Student: The target is a bacterial cytoplasmic protein with this sequence: MSEAEGKEKLQMSMDPNNLYREDIFTDFKVGRIRQLTPVRVDGGPDKNRKLVFIGETQVRISTNDIIPVQCDIDARNLMEAIEKFPEAVHLQMDRMVKEAQELKRQSESRIIVPGK

The starting nanobody, numbered sequentially along its chain, is: QVQLVESGGGLVQPGGSLRLSCAASGSVFSFSTMGWYRQAPGKQRELVAHISPSGSTKYADSVKGRFTISRDNAKNTVYLQMNSLKPEDTAVYYCNEKIEFGFGDPSSPSRESDSWGQGTQVTVSS

Co-folded model of the target and the binder:
């Protein structure tokens, strides 16, 4: 993307004040944990911001269909994130189900014509 | 944490029909493979049928053509319609909820989480 084309540029500017170093931890069985360590532009630690943990797994719903599950884990360190991983995944799956049910309910409320 | 409650069992004559229901509470039912298993006295628990979250079904050879498994995700309920019942179908029927998690080979998931109901008796006798 060139500055010479001004009006057609994408809104993709990375925020140098919101940088993280990401480490990925996995046991190759239940999932992975992404640890986001806040850093300054020079790569050094940013002590004014807290670690962020994201849990990830995949749920098989058929031979060819897998649903990714991603959730925030409220933890201060990796061991705590590992301990909370199962509950965090479960809560996210519950939210995904409730959201799907609500969308279906809203759709059925607006469309009350059998067969179509 | 998940509770599975079976219902619909009873005594029926050979050739009769029954419909079993299993209601799940506090579960992530929509992500689960639901199954019916049965266990006769002195025998191992065996698979009768299961149905994936997307609706794919599988049946034991001994019940194929006579039993139909179905699910209603809005009601968190799985059903087993049993037709043309035989004395050898006599057993306690158990509902099972199974979720497969993991990162890895999709054909060999690393972990399963199982929940079982308390069972419902089906007796096929004159």
């Amino acid at each position: 993307m060139s500055e010479a084309e001004g009006k057609e540029k994408l809104q993709m500017s990375m925020d140098p004040n919101n940088l993280y170093r990401e480490d990925i931890f996995t046991d190759f069985k239940v999932g992975r944990i992404r640890q986001l360590t806040p850093v300054r532009v020079d790569g050094g630690p940013d002590k004014n911001r807290k670690l962020v943990f994201i849990g990830e797994t995949q749920v098989r719903i058929s031979t060819n269909d897998i649903i990714p599950v991603q959730c925030d884990i409220d933890a201060r360190n990796l061991m705590e994130a590992i301990e909370k991983f199962p509950e965090a995944v479960h809560l996210q799956m519950d939210r995904m189900v409730k959201e799907a049910q609500e969308l279906k309910r809203q759709s059925e409320s607006r469309i009350i014509v059998p067969g179509k | 944490q998940v509770q599975l409650v079976e219902s619909g069992g009873g005594l029926v004559q050979p050739g009769g029909s029954l419909r079993l229901s299993c209601a799940a509470s506090g579960s992530v039912f929509s992500f689960s493979t639901m199954g019916w298993y049965r266990q006769a006295p002195g025998k191992q628990r065996e698979l009768v049928a299961h149905i994936s979250p997307s609706g794919s079904t599988k049946y034991a050879d001994s019940v194929k053509g006579r039993f139909t498994i179905s699910r209603d995700n809005a009601k968190n309920t799985v059903y087993l319609q049993m037709n043309s019942l035989k004395p050898e179908d006599t057993a306690v029927y158990y509902c099972n909820e199974k979720i497969e998690f993991g990162f890895g080979d999709p054909s060999s998931p690393s972990r399963e989480s199982d929940s079982w109901g308390q069972g419902t008796q089906v007796t096929v006798s004159s």

Tutor: All the complexes we discuss are computed models, and the binding outcomes are predicted from them rather than measured.

Student: Is the interaction with the target likely to be reinforced by Gly26→Thr + Pro53→Phe + Phe101→Asn in the binder?

Tutor: No, it is predicted to be undermined, so the starting design remains the incumbent. There, Gly26 in CDR1 grazes target His90, Pro53 in CDR2 rests on target Ile61, and Phe101 in CDR3 lies against target Val59 and Met93. The variant has no reliable modeled placement. Putting polar asparagine against those greasy side chains may hurt, but the edits cannot be separated.

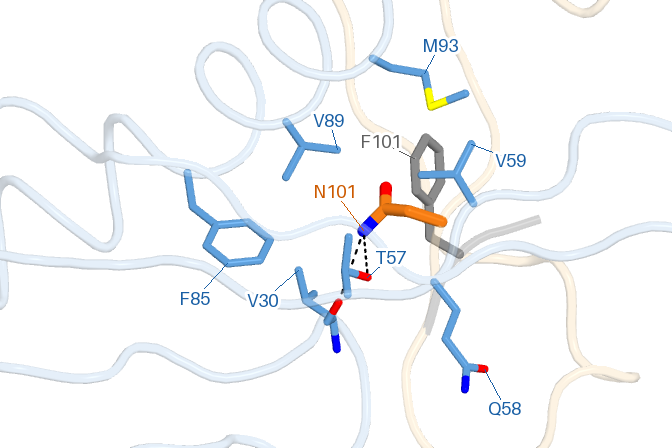
Phe101→Asn, with the old side chain gray, the new one orange, and target residues including Val59 and Met93 blue. These views use one predicted model apiece and draw its polar contacts as dashes; some don't hold up in repeat predictions, and the text doesn't count them.

Student: Is the Pro53→Met + Gly102→Ser + Asp105→Tyr variant going to bind the target worse?

Tutor: Yes, worse in the prediction, and its position on the target is uncertain. The incumbent's Pro53 meets target Ile61, while Asp105 in CDR3 only brushes target Arg60. The backbone of binder Gly102 hydrogen-bonds to target Thr57 and the backbone of Gln58. A side chain might disturb that close pairing, though either other edit could be responsible.

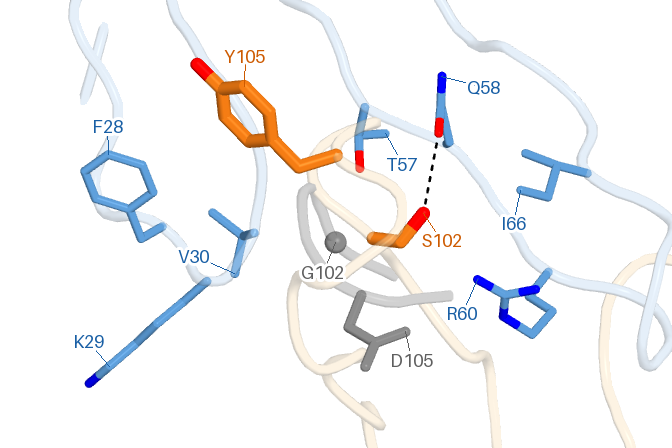
Gly102→Ser + Asp105→Tyr near target Thr57, Gln58 and Arg60.

Student: Does Phe101→Lys alone bring about stronger binding than the incumbent's?

Tutor: No, predicted binding weakens, and no convincing complex emerges. Phenylalanine covers target Val59 and Met93, a nonpolar patch that probably offers little compensation for taking a charged lysine out of water.

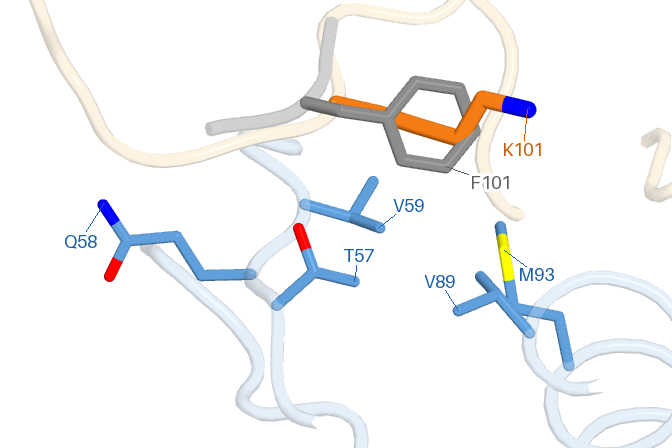
Phe101→Lys beside target Val59, Val89 and Met93.

Student: Is Ser27→Glu + Phe101→Gln likely to reinforce the interaction?

Tutor: No, it is expected to undermine it. Ser27 in CDR1 scarcely reaches target Asp94, so losing the ring against target Val59 and Met93 seems the likelier cause. That is an inference, since the edits come together and the new contacts cannot be reliably assigned.

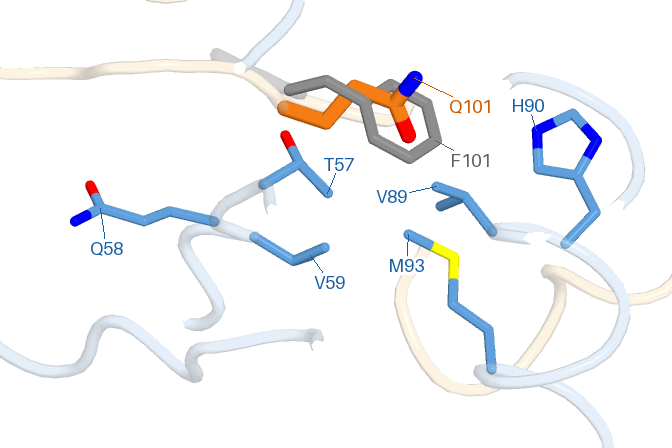
Phe101→Gln with target Val59, His90 and Met93.

Student: Is the Pro106→Trp variant going to bind worse?

Tutor: No, it is predicted to bind better, and it becomes the incumbent. Proline at this CDR3 position only skims target Arg60. Tryptophan lies against target Gln58, Arg60 and Ile66 and hydrogen-bonds to Gln58. Its broad ring and NH donor plausibly suit these strands, which mix polar groups with nonpolar surface.

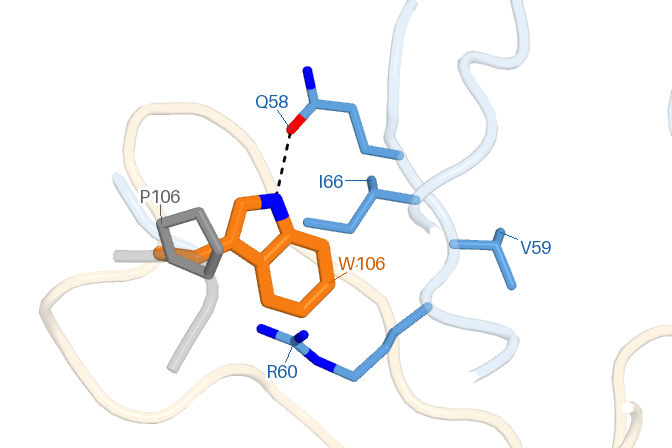
Pro106→Trp with target Gln58, Arg60 and Ile66.

Student: Does adding Ser108→Trp bring about stronger binding?

Tutor: No, computed binding about matches the incumbent's, so Ser108 stays. Neither residue at this CDR3 position keeps a lasting contact with the target, although binder Phe101 gains one with target Thr57. A large ring seems to add little without a surface to rest on.

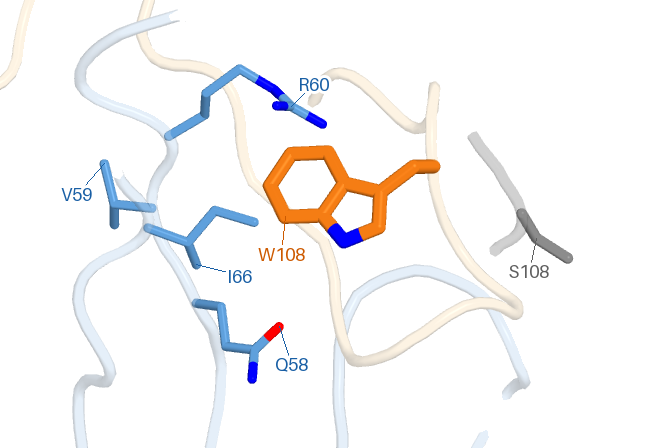
Ser108→Trp, with the old binder laid onto the new pose and target Gln58, Arg60 and Ile66 drawn.

Student: Is the interaction likely to be reinforced by Ser30→Ile + Ser54→Asp + Trp106→Pro?

Tutor: No, the prediction has it undermined. Ile30 in CDR1 settles against target Val97, which serine only grazed, and binder Ser27 gains a hydrogen bond to target Asp94. Position 54 in CDR2 stays at the fringe of target Ile61 and Ser62. Proline, however, gives up all of Trp106's contacts, a loss that probably outweighs the gains.

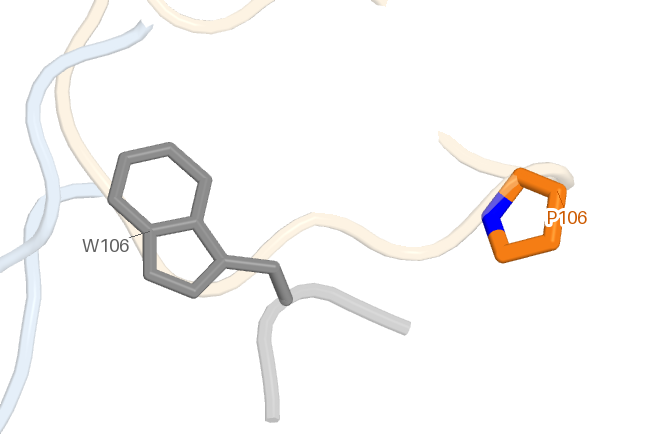
Trp106→Pro, with the old binder laid onto the new pose and no target residue close enough to draw.

Student: Is the Pro109→Asp variant going to bind worse?

Tutor: Yes, it is predicted to. This CDR3 proline has no persistent target contact, and aspartate merely brushes target Lys29, despite their opposite charges. The contacts do not explain the decline, though losing proline's restraint on the loop might.

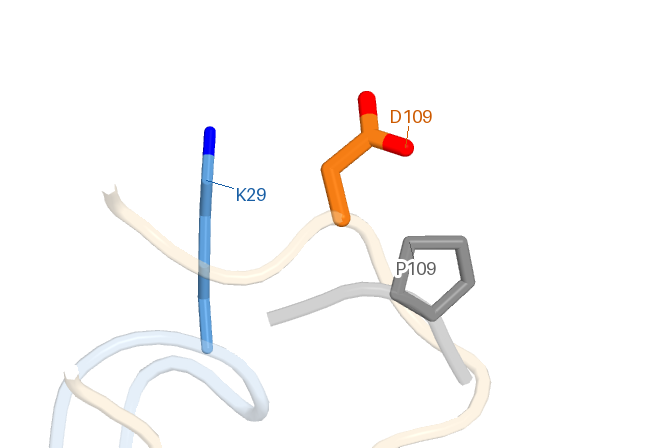
Pro109→Asp near target Lys29.

Student: Does Ile99→Val + Phe103→Trp + Trp106→Pro, all in CDR3, bring about stronger binding?

Tutor: No, modeled binding weakens. Either residue at 99 hardly meets target Val59. Trp103 keeps phenylalanine's backbone hydrogen bond with target Lys29 and its contacts with Gly31, Arg32, Glu56, Thr57 and Gln58. The evident difference is again the loss of Trp106's hold on the target, making that the leading suspect.

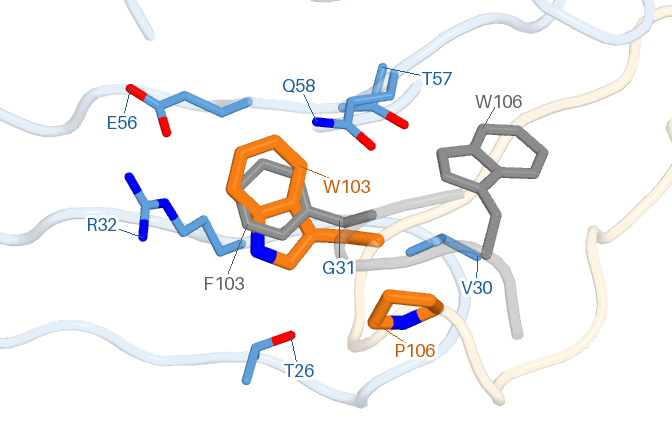
Phe103→Trp + Trp106→Pro, with target Gly31, Arg32, Glu56 and Gln58.

Student: Is Phe101→Asn by itself likely to reinforce the interaction?

Tutor: No, it is predicted to undermine it, even with Trp106 present. In this incumbent, Phe101 sits against target Val30 and Val59. The smaller, polar asparagine only skims those residues and target Thr57 and Gln58, suggesting that the site needs nonpolar bulk.

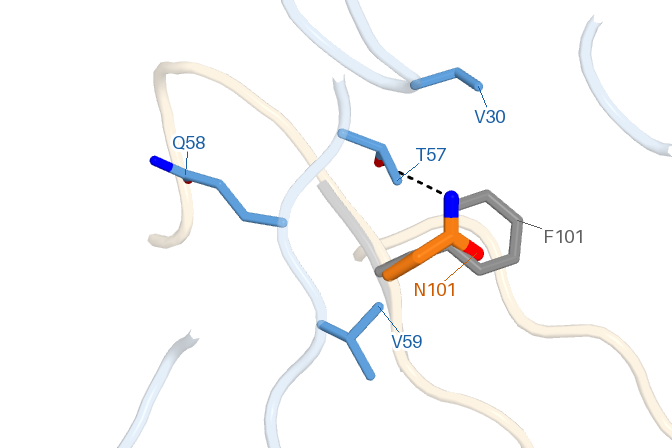
Phe101→Asn among target Val30, Thr57, Gln58 and Val59.

Student: Is the Phe31→Lys + Ser54→Ala variant going to bind worse?

Tutor: Yes, far worse by prediction, with no dependable bound arrangement. Phe31 in CDR1 nestles among target Val59, Ile67, Met93 and Val97, spanning strands and helix, whereas Ser54 only grazes target Ile61 and Ser62. A charge in that hydrophobic cluster is the likelier problem, although no variant isolates it.

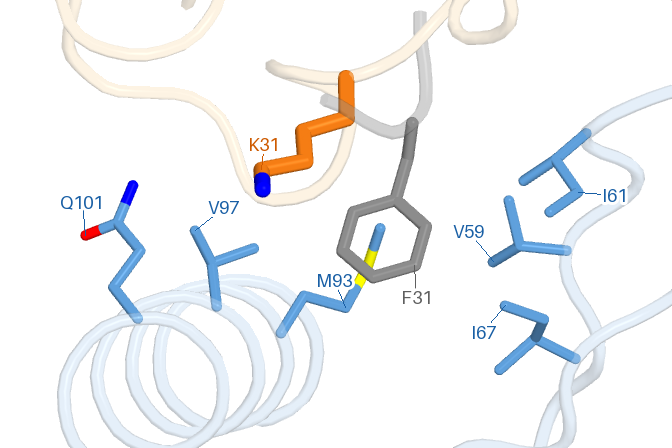
Phe31→Lys, with the variant laid onto the earlier design's pose beside target Val59, Ile67, Met93 and Val97.

Student: Does Val28→His + Phe103→Trp + Ser113→Glu bring about stronger binding than the incumbent's?

Tutor: Yes, stronger binding is predicted, and all three edits carry forward. Val28 in CDR1 leans on target Met93. Histidine keeps that contact, extends to target His90 and Asp94, and hydrogen-bonds to Asp94 and the His90 backbone. Trp103 retains phenylalanine's partners, while position 113 in CDR3 has no stable contact before or after. Elsewhere, binder Ile99 gains packing against target Met93, and binder Gly102 loses its hydrogen bond to target Thr57. Histidine's polar ring seems well matched to this partly polar helix, but the credit belongs to the combination.

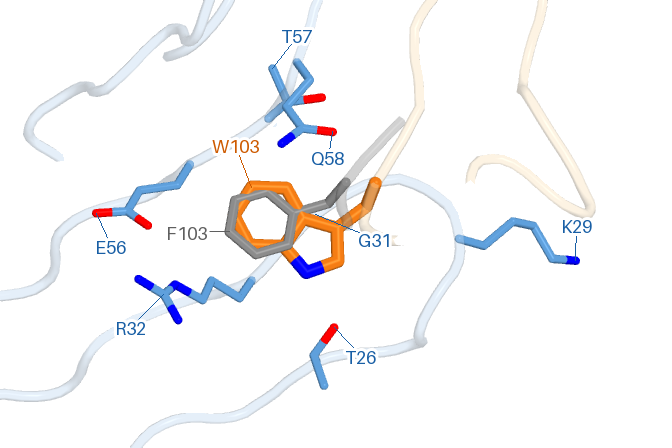
Phe103→Trp with target Lys29, Gly31, Arg32 and Glu56.

Student: Is the interaction likely to be reinforced by Ser52→Tyr + Phe101→Lys?

Tutor: No, it is predicted to be severely undermined, and the variant cannot be placed with confidence. Ser52 in CDR2 only brushes target Ile61 and Ser62, while the incumbent's Phe101 contacts target Thr57, Val59, Val89 and Met93. Lysine probably suits that patch as poorly as before, and the bulky tyrosine may add its own cost.

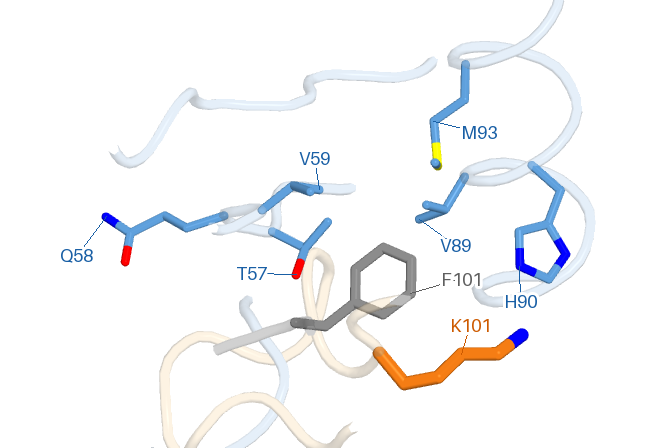
Phe101→Lys, with the variant laid onto the earlier design's pose near target Thr57, Val59, Val89 and Met93.

Student: Is the Pro109→Asp + Arg111→Val variant going to bind worse?

Tutor: No, it is expected to bind better, and it takes over as incumbent. Arg111 in CDR3 has no steady partner by this stage, whereas valine rests against target Lys29 and Val30. Asp109 again just grazes Lys29, and binder Ser54 loses a backbone hydrogen bond with target Ile61. Valine may help by supplying nonpolar contact and removing a positive charge near the lysine. Pro109→Asp alone fares worse in an earlier incumbent, which points toward valine, though the edits could cooperate.

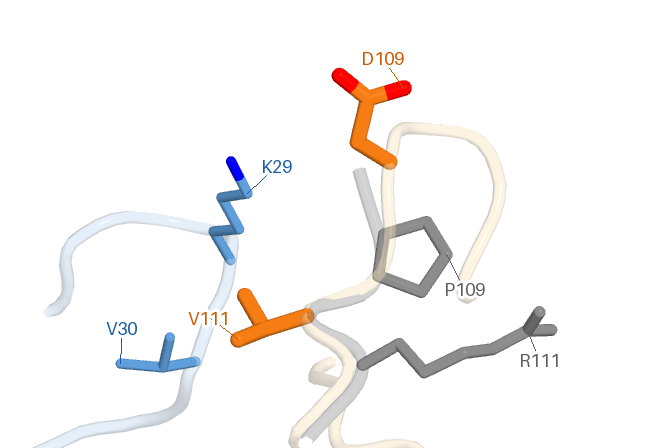
Arg111→Val + Pro109→Asp beside target Lys29 and Val30.

Student: Does Ser32→Ala + Asp109→Gly bring about stronger binding?

Tutor: Yes, computed binding strengthens, and both edits are kept. Position 32 in CDR1 has no sustained target contact either way, and glycine skims target Lys29 as aspartate does. The contacts leave this gain unexplained.

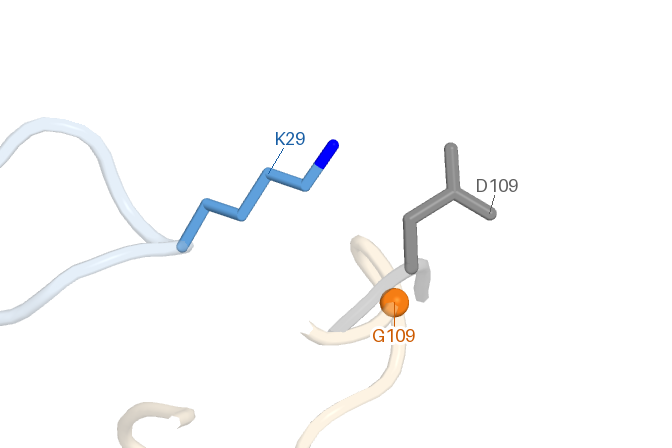
Asp109→Gly near target Lys29.

Student: Which design is best overall?

Tutor: That latest variant, which is predicted to bind far better than the start: QVQLVESGGGLVQPGGSLRLSCAASGSHFSFATMGWYRQAPGKQRELVAHISPSGSTKYADSVKGRFTISRDNAKNTVYLQMNSLKPEDTAVYYCNEKIEFGWGDWSSGSVEEDSWGQGTQVTVSS

It carries Val28→His + Ser32→Ala + Phe103→Trp + Pro106→Trp + Pro109→Gly + Arg111→Val + Ser113→Glu. In its confidently modeled interface, binder Glu113 now hydrogen-bonds to target His90, and binder Ser108 to the backbone of target Phe28.

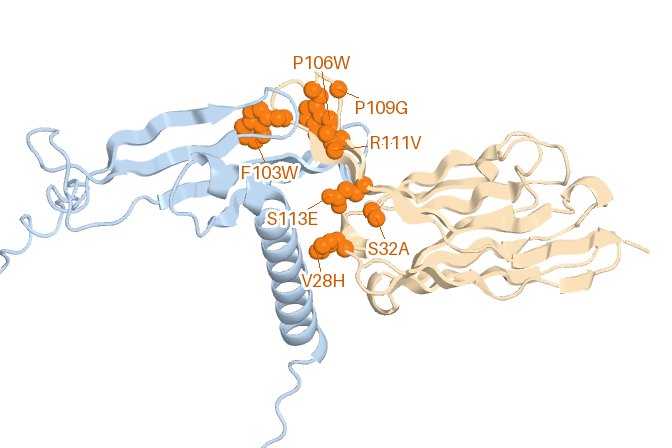
The whole final complex, with the target pale blue, the binder pale orange, and side chains that differ from the start as orange spheres.

Student: So what does this target want from a binder?

Tutor: The predictions favor nonpolar aromatic rings at binder positions 31 and 101, covering the patch around target Val59 and Met93, with Ile99 and Pro53 adding nonpolar contact. They also favor a CDR3 that pairs backbone to backbone: binder Glu100 with target Arg60, where it also forms a salt bridge, Gly102 with target Gln58, and an aromatic residue at 103 with target Lys29.

Around that core, tryptophan at 106 has the clearest support, since it helps as a single edit. Histidine at 28 against the target's helix and valine at 111 against its Lys29 loop are favored within combinations, as are small residues at 32 and 109. The predictions argue against polar or charged replacements at 101, probably against lysine at 31, and against giving up Trp106, while extra bulk at 108 brings no evident benefit.